Computed effects of mutations in a nanobody against a UPF0058 family protein from Natrialbaceae

The target is a UPF0058 family protein from Natrialbaceae, and the binder is a nanobody; residues are numbered sequentially along each chain.

Target sequence: MKKQSLVYMHGLLVQIRNELRDCGDVPADAYGEYDERNVSPMSVHRRKGAHGEAIGLLGEGILRTIAHQRDENELEKRERPLPSRVDGWELPDQ

Starting nanobody sequence: QVQLVESGGGLVQAGGSLRLSCAASGSTDNIIVEGWYRQAPGKQRELVAAIILKVLIVYADSVKGRFTLSRDNAKNTVYLQMNSLKPEDTAVYYCNVFQNGFYWGQGTQVTVSS

Predicted complex (target, then binder):
């Protein structure tokens, strides 16, 4: 996967994490490992592998945050849509 | 709004298989996350398998190699194929969609007897 595509995905996942923090409870340490790596989407000079690792850690934190939510079908009243895709994104083999 | 209809749970012997289905209807554009979570009595709800942005699939370590998440885009339905089931897989399984909020199914019981 191209580095620029990883940087875009990294940024989108950060936005999703931020929106999830606004929606409800966040488990302790959901993003602890991500924070420890100190690699943000703006760290454009860091190597491609560092962004790939950050994406994995963010993905796990996002999914743990969702699992932690208690209220079913309770809508957050949001005035604008959440981001839902990154143009040009190609998923590597898992 | 998104409506979720779950099906496919039940009682099965260890080593057996089940296939869970989650059909989504309503305003299903811009789905961020869709997948399956489970909760056993006295435990917190935990990830089983989910797909982020329709491209990144993540499995819990405890189910890797045994469970498969797939999506039928035409039916807007997510499937969880559960093979080699173990008693510790016993739980209520919840379908989830994260979009402009959290949408959860009502839950379907999966019971694996030894």
């Amino acid at each position: 996967m191209k580095k620029q595509s990883l940087v875009y995905m990294h940024g989108l996942l950060v936005q999703i994490r931020n929106e999830l923090r606004d929606c409800g409870d966040v488990p302790a340490d959901a993003y602890g490992e991500y924070d420890e790596r100190n690699v943000s989407p703006m760290s454009v000079h860091r190597r491609k592998g560092a962004h790939g690792e950050a994406i994995g850690l963010l993905g796990e934190g996002i999914l743990r945050t969702i699992a932690h939510q208690r209220d079913e079908n309770e809508l957050e009243k949001r005035e604008r849509p959440l981001p839902s895709r990154v143009d040009g994104w190609e998923l590597p083999d898992q | 709004q998104v409506q979720l209809v779950e099906s496919g749970g039940g009682l099965v012997q260890a080593g057996g298989s089940l296939r869970l289905s989650c059909a989504a209807s309503g305003s299903t554009d811009n789905i961020i996350v869709e997948g399956w979570y489970r909760q056993a009595p006295g435990k917190q709800r935990e990830l089983v398998a989910a797909i982020i942005l329709k491209v990144l699939i993540v499995y819990a370590d405890s189910v890797k190699g045994r469970f498969t998440l797939s999506r039928d885009n035409a039916k807007n339905t997510v499937y969880l194929q559960m093979n080699s089931l173990k008693p510790e897989d016993t739980a209520v399984y919840y379908c989830n969609v994260f979009q402009n909020g959290f949408y959860w199914g009502q839950g379907t019981q999966v019971t694996v007897s030894s």

No laboratory measurement stands behind this account: the structures are computed, and each effect on binding is called from a structure prediction model's own scoring of the interface.

1. The incumbent is at first the starting nanobody. The variant carries leucine in place of Ile32 in CDR1 and valine in place of Ala50 in CDR2. In the incumbent, Ile32 lies against target Ile16, Leu82 and Ser84, and Ala50 against target Leu63. Engineered into the incumbent, the pair is predicted to loosen binding to the target, so neither mutation is kept. The variant's pose is too uncertain to assign contacts. One possible reason is that valine, larger than alanine, crowds the space beside Leu63.

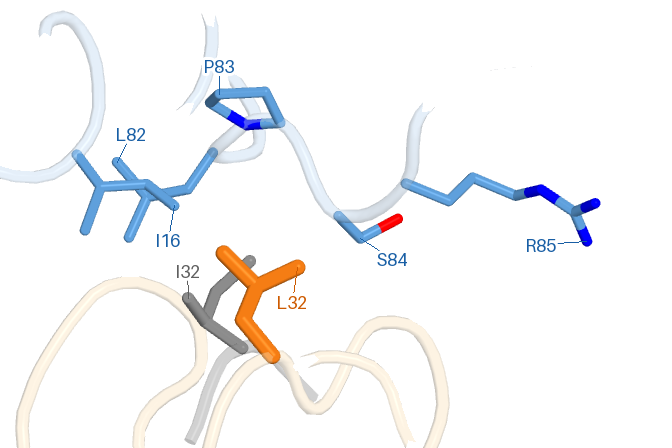
Leucine in place of binder Ile32, laid onto the earlier design's pose, with target Ile16, Leu82, Pro83, Ser84 and Arg85; the old side chain is gray, the new one orange and the target blue. In every panel, a dashed line is a polar contact in that particular model; a bond that most other predictions lack is treated as absent in the text.

2. Three CDR2 mutations come together: methionine in place of Ala50, leucine in place of Val55 and serine in place of Ile57. Ala50 meets target Leu63, Val55 meets target Met9, Trp89 and Leu91, and Ile57 has no lasting contact with the target. Adding all three to the binder should, by prediction, make binding weaker, and the incumbent stays. Again no reliable contacts can be read from the new model. The long methionine side chain may be too large for the position of Ala50, but the three effects cannot be separated.

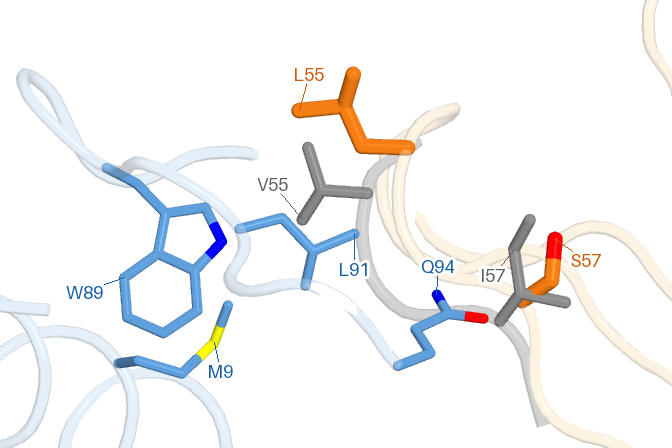
Leucine in place of binder Val55 and serine in place of Ile57, laid onto the earlier design's pose, with target Met9, Trp89, Leu91 and Gln94.

3. Phenylalanine in place of Leu53 and phenylalanine in place of Leu56 both fall in CDR2. Leu53 is in contact with target Leu12, Ile16 and Ser84; Leu56 makes no steady contact. Think of this pair as a predicted downgrade to binding; the incumbent is unchanged. The placement of the variant is not settled enough to list contacts. A plausible cause is size, since a phenylalanine ring is bulkier than the leucine it replaces at position 53.

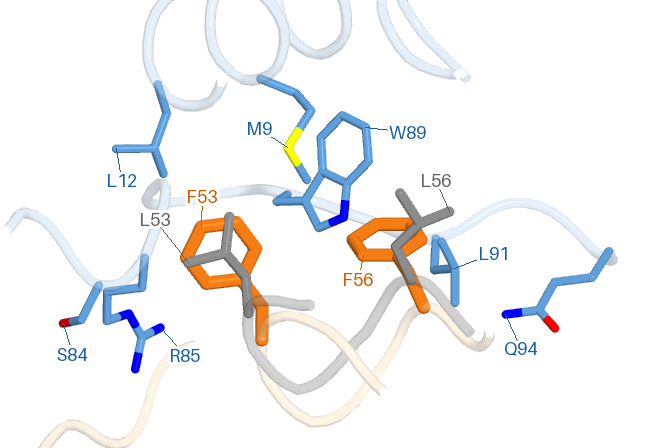
Phenylalanine in place of binder Leu53 and Leu56, laid onto the earlier design's pose, with target Met9, Leu12, Ser84, Arg85, Trp89, Leu91 and Gln94.

4. This variant has tyrosine in place of Leu53 in CDR2 and aspartate in place of Tyr103 in CDR3. Leu53 has the contacts just described, with target Leu12, Ile16 and Ser84, while Tyr103 has no steady partner on the target. With both mutations, the binder is predicted to bind the target less tightly, and the incumbent holds. Its pose is not modelled with confidence. Tyrosine brings both a ring and a polar hydroxyl to a largely greasy site, which may be part of the problem.

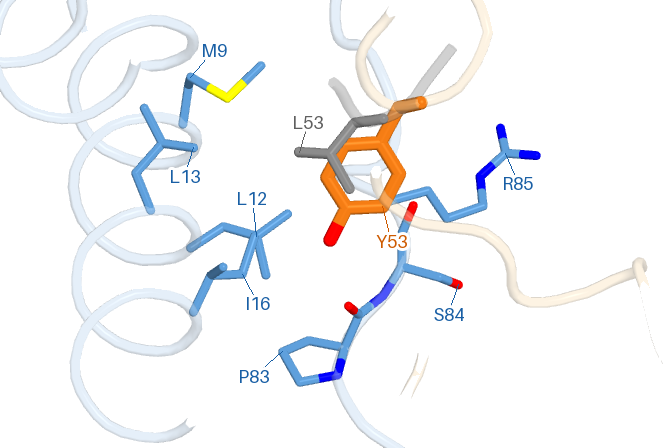
Tyrosine in place of binder Leu53, laid onto the earlier design's pose, with target Met9, Leu12, Leu13, Ile16, Pro83, Ser84 and Arg85.

5. Serine in place of Leu53 and phenylalanine in place of Ile57 change CDR2, and leucine in place of Tyr103 changes CDR3. Of the three original residues, only Leu53 steadily touches the target, at Leu12, Ile16 and Ser84. Engineered into the incumbent, the triple mutation is predicted to loosen binding, and it is not carried forward. No dependable contacts emerge. Serine is small and polar, so it probably cannot replace leucine's greasy contact with Leu12 and Ile16.

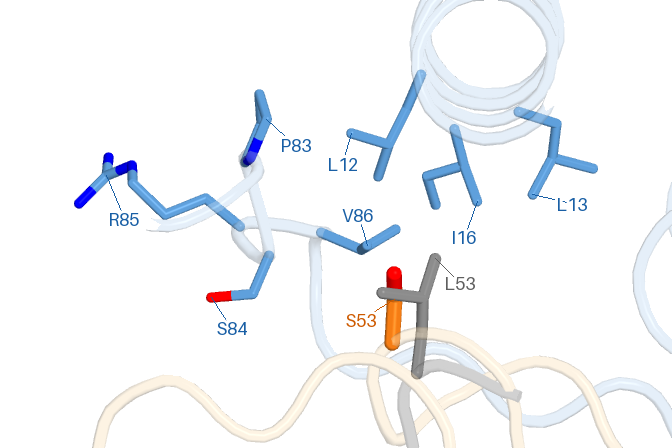
Serine in place of binder Leu53, with target Leu12, Leu13, Ile16, Pro83, Ser84, Arg85 and Val86.

6. Two CDR3 mutations are made: valine in place of Asn96 and isoleucine in place of Gln99. Both original residues sit at the margin of the interface, Asn96 lightly touching target Ile66 and Gln99 lightly touching target Leu82. Adding the two should make binding weaker, according to the prediction, and the incumbent remains. The variant's pose is uncertain, and such slight starting contacts do not explain the loss.

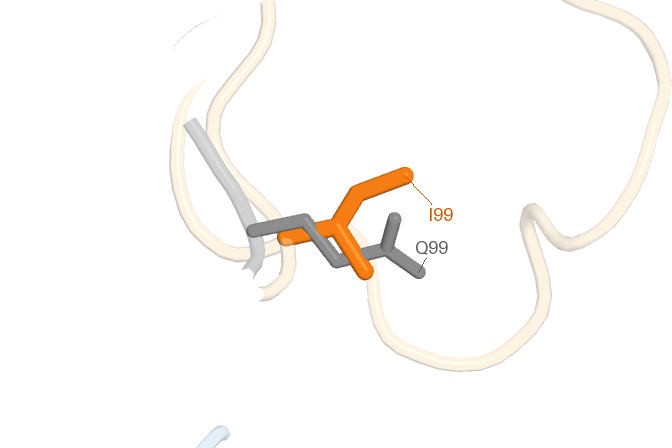
Isoleucine in place of binder Gln99, laid onto the earlier design's pose, with no target residue close enough to be drawn.

7. CDR3 now takes leucine in place of Phe98, proline in place of Asn100 and serine in place of Phe102. Phe98 packs against target Leu20, Ile66 and Leu82; Asn100 makes only light contact with Leu75 and Arg78; Phe102 meets Leu20, Cys23, Ile66 and Gln69. Think of the trio as roughly neutral for predicted binding; the incumbent is retained. The pose shifts. Leu98 keeps Ile66 and Leu82, Pro100 lightly touches Leu82 and Pro83, Ser102 has no steady contact, and binder Leu53 loses Ile16. Why these losses cost so little is not clear from the contacts.

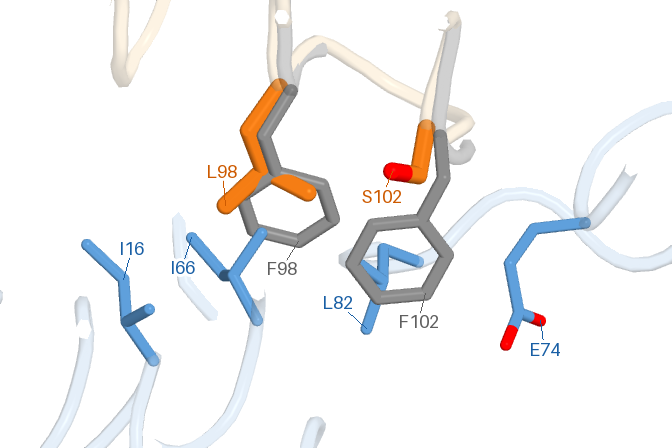
Leucine in place of binder Phe98 and serine in place of Phe102, with the old binder laid onto the new pose and target Ile16, Ile66, Glu74 and Leu82.

8. Glycine replaces Val55 in CDR2 and arginine replaces Phe102 in CDR3. Val55 contacts target Met9, Trp89 and Leu91, and Phe102 contacts target Leu20, Cys23, Ile66 and Gln69. With these mutations, the binder is predicted to bind less tightly, and the incumbent stands. The model does not fix the new contacts. Arginine's charge is likely a poor match for the greasy surface of Leu20 and Ile66.

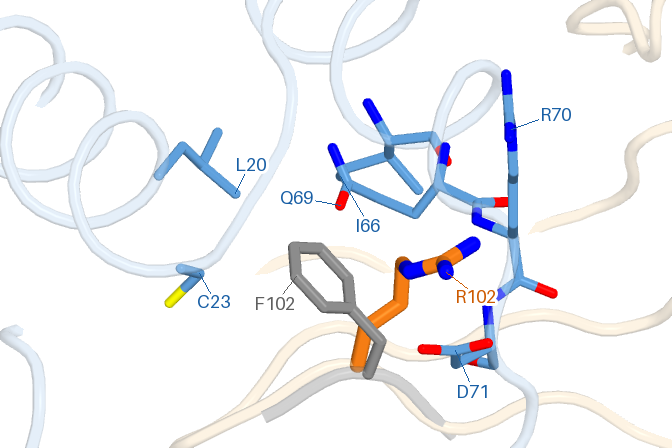
Arginine in place of binder Phe102, laid onto the earlier design's pose, with target Leu20, Cys23, Ile66, Gln69, Arg70 and Asp71.

9. Serine in place of Leu56 in CDR2 is paired with histidine in place of Phe102 in CDR3. Leu56 has no steady contact, whereas Phe102 covers target Leu20, Cys23, Ile66 and Gln69. Engineered into the incumbent, the pair is predicted to loosen binding, and neither mutation is kept. The resulting pose is unreliable. Histidine is aromatic but more polar than phenylalanine, which may suit Leu20 and Ile66 less well.

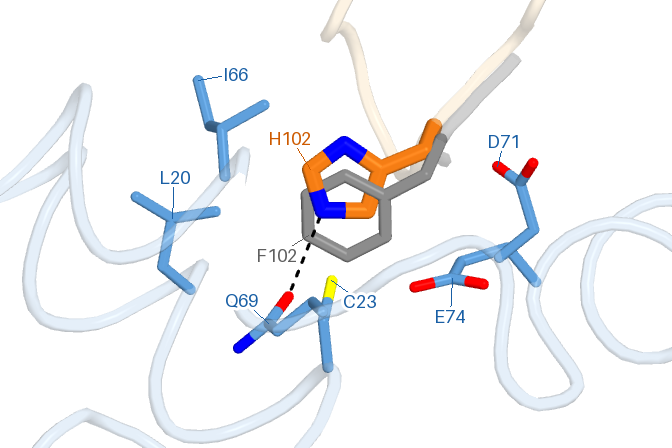
Histidine in place of binder Phe102, with target Leu20, Cys23, Ile66, Gln69, Asp71 and Glu74.

10. Leucine in place of Asn30 alters CDR1, while tyrosine in place of Asn96 and histidine in place of Tyr103 alter CDR3. Asn30 hydrogen-bonds to target Ser84, Asn96 lightly touches Ile66, and Tyr103 has no steady contact. Adding the three should make predicted binding weaker, and the incumbent does not change. The new contacts cannot be assigned. Leucine's side chain cannot form hydrogen bonds, so the link to Ser84 is probably lost.

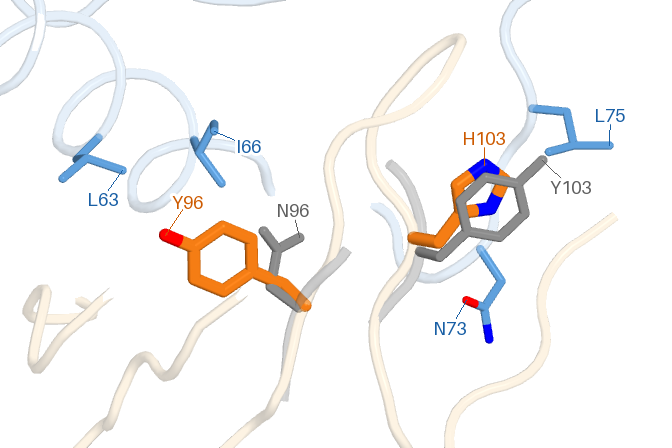
Tyrosine in place of binder Asn96 and histidine in place of Tyr103, laid onto the earlier design's pose, with target Leu63, Ile66, Asn73 and Leu75.

11. The mutations are arginine in place of Ile31 in CDR1, and leucine in place of Asn96 and asparagine in place of Gly101 in CDR3. Ile31 grazes target Ser84, Asn96 grazes target Ile66, and Gly101 has no steady contact. Think of this set as a downgrade to predicted binding; the incumbent persists. With an uncertain pose and so little contact at the outset, the cause stays open.

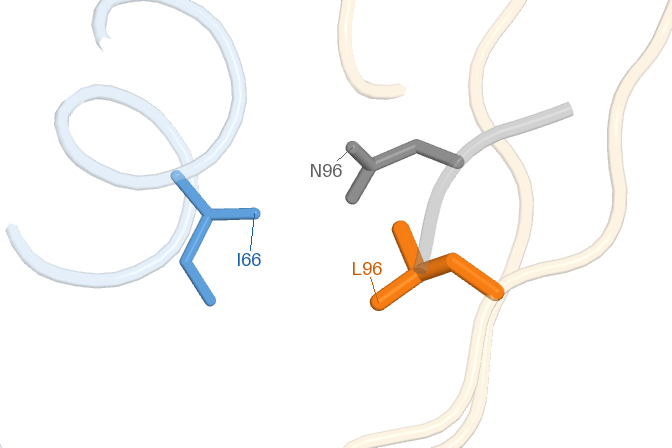
Leucine in place of binder Asn96, with target Ile66.

12. Leucine in place of Asn30 joins serine in place of Leu56 and histidine in place of Phe102. Asn30 hydrogen-bonds to target Ser84, Leu56 has no steady contact, and Phe102 packs against target Leu20, Cys23, Ile66 and Gln69. With all three, the binder is predicted to bind the target less tightly, and the incumbent is kept. No trustworthy pose results. The likely loss of the Ser84 hydrogen bond and of greasy contact around Phe102 fits this outcome, without showing which matters more.

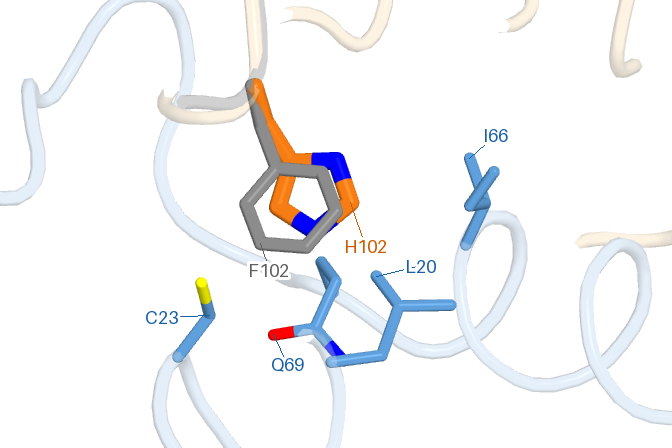
Histidine in place of binder Phe102, laid onto the earlier design's pose, with target Leu20, Cys23, Ile66 and Gln69.

13. Leucine replaces Ile32 in CDR1 and Ile52 in CDR2. Ile32 contacts target Ile16, Leu82 and Ser84; Ile52 contacts target Gly59 and Leu63. Engineered into the incumbent, the pair is predicted to tighten binding, and this variant becomes the new incumbent. The pose shifts. Leu32 retains only Ile16, but Leu52 now meets Leu13, Gly59, Ile62 and Leu63, while Leu53 gains Leu13 and Phe98 gains Ile16. The wider greasy contact is a likely reason, though the two mutations are not separated.

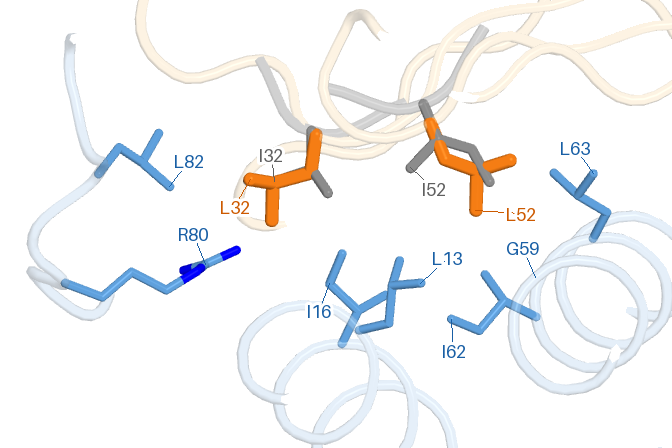
Leucine in place of binder Ile32 and Ile52, with target Leu13, Ile16, Gly59, Ile62, Leu63, Arg80 and Leu82.

14. Isoleucine in place of Val33 in CDR1, isoleucine in place of Val58 in CDR2 and leucine in place of Phe98 in CDR3 are added together. Val33 packs against target Ile66, Val58 against Leu63, and Phe98 against Ile16 and Leu20. Adding them should make binding much tighter, by prediction, and all three are carried forward. Ile33 keeps Ile66, Ile58 reaches Gly59 and Glu60 as well as Leu63, and Leu98 moves to Leu82; Leu52 loses Ile62. The larger isoleucine at position 58 may help by covering more of the target, but credit belongs to the set.

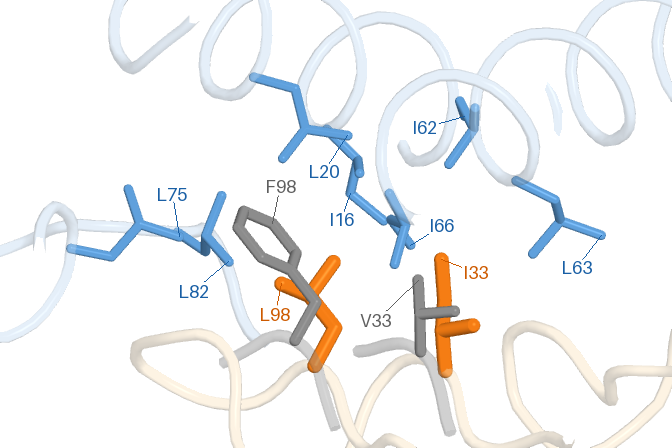
Isoleucine in place of binder Val33 and leucine in place of Phe98, with target Ile16, Leu20, Ile62, Leu63, Ile66, Leu75 and Leu82.

15. Glutamate in place of Leu32 in CDR1, alanine in place of Val55 in CDR2 and isoleucine in place of Phe102 in CDR3 form the next variant. Leu32 touches target Ile16 and Ser84, Val55 touches Met1 and Met9, and Phe102 touches Leu20, Ile66, Gln69 and Leu75. Think of the trio as a predicted upgrade to binding, and as the new incumbent. The pose shifts. Glu32 forms salt bridges with target Lys77 and Arg80, despite lying near the like-charged Glu19. Ala55 packs against Trp89, and Ile102 keeps Leu20, Ile66 and Gln69 while its backbone hydrogen-bonds to that of Asn73. Binder Tyr37 gains a hydrogen bond to the backbone of Leu63; Leu98 loses Leu82 and Trp104 loses Glu72. The new charge pairing probably contributes.

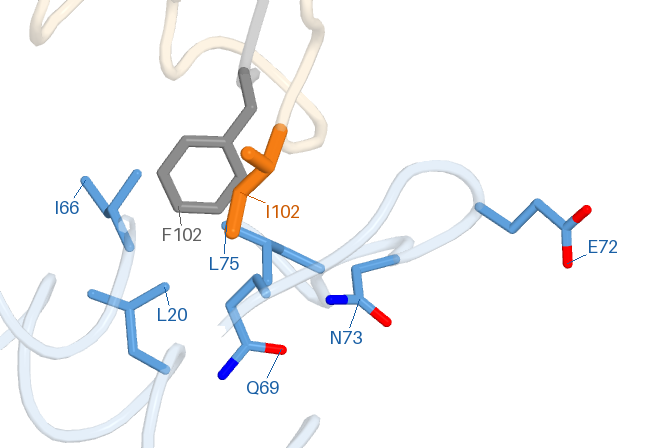
Isoleucine in place of binder Phe102, with target Leu20, Ile66, Gln69, Glu72, Asn73 and Leu75.

16. CDR2 receives threonine in place of Leu53, phenylalanine in place of Leu56 and tyrosine in place of Ile57. In the incumbent, Leu53 packs against target Met9, Leu12 and Leu13, Leu56 against Trp89 and Leu91, and Ile57 against Glu90, with a backbone-to-backbone hydrogen bond to Trp89. With these mutations, the binder is predicted to bind far less tightly, and the incumbent stays. The pose shifts. Thr53 only lightly meets Met9 and Leu13, Phe56 moves to Ile55, Tyr57 has no steady contact, and Glu32 loses its salt bridge with Arg80. Threonine, smaller and more polar than leucine, is one likely contributor.

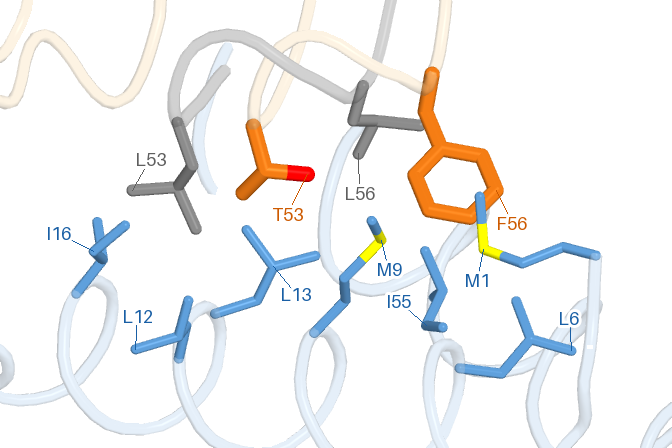
Threonine in place of binder Leu53 and phenylalanine in place of Leu56, with target Met1, Leu6, Met9, Leu12, Leu13, Ile16 and Ile55.

17. Isoleucine replaces Glu32 in CDR1 and serine replaces Ile102 in CDR3. Glu32 holds salt bridges with target Lys77 and Arg80 and touches Ile16; Ile102 packs against Leu20, Ile66 and Gln69 and has the backbone hydrogen bond with Asn73. Engineered into the incumbent, the pair is predicted to loosen binding, and it is not adopted. The pose shifts. Ile32 touches Ile16 and Ser84, Ser102 just reaches Ile66, and Leu98 gains Leu82. Isoleucine carries no charge to pair with Lys77 and Arg80, a probable part of the loss.

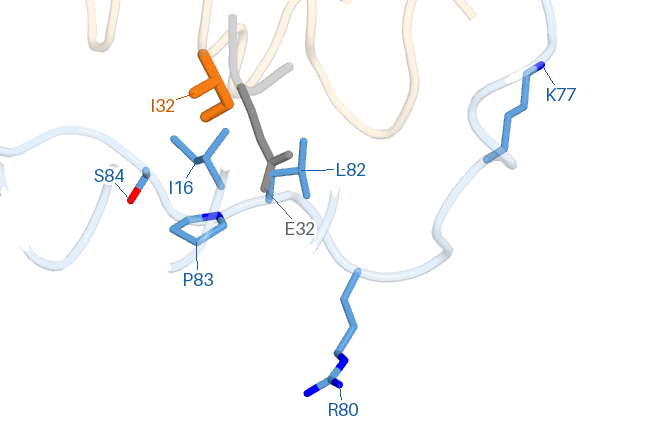
Isoleucine in place of binder Glu32, with target Ile16, Lys77, Arg80, Leu82, Pro83 and Ser84.

The best design overall is the variant of paragraph 15, predicted to bind far more tightly than the starting nanobody. It differs from the start by Glu32, Ile33, Leu52, Ala55, Ile58, Leu98 and Ile102.

Final nanobody sequence: QVQLVESGGGLVQAGGSLRLSCAASGSTDNIEIEGWYRQAPGKQRELVAAILLKALIIYADSVKGRFTLSRDNAKNTVYLQMNSLKPEDTAVYYCNVLQNGIYWGQGTQVTVSS

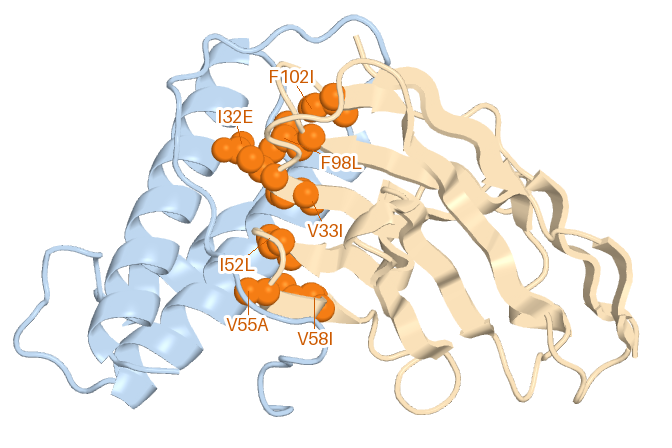
The whole final complex, with the target in pale blue, the binder in pale orange and the side chains that differ from the start as orange spheres.

The predictions favor a binder that covers the target's greasy helical surface with fitted aliphatic side chains. Leucine at positions 52 and 53 and isoleucine at 58 serve the area around target Met9, Leu12, Leu13, Gly59 and Leu63. Position 53 is the most consistent: phenylalanine, tyrosine, serine and threonine all appear only in weaker variants, though always with other mutations. Alanine is best kept at position 50, where valine and methionine both accompany losses. At position 102, isoleucine suits target Leu20 and Ile66; arginine and histidine accompany losses, and serine is at best neutral.

The edges ask for other chemistry. Glutamate at position 32 can pair with target Lys77 and Arg80, and the predictions favor keeping it, although its own share is not isolated. Beside target Trp89, small alanine at position 55 appears in the best design, while leucine and glycine appear in weaker ones. Leu56 and Ile57 are also better left alone, since every variant that changes them is predicted to be weaker. What to avoid, then, is extra bulk at position 50, polar or aromatic replacements at 53, and charge at 102. Because mutations were nearly always combined, these remain preferences of the model, to be tested one at a time.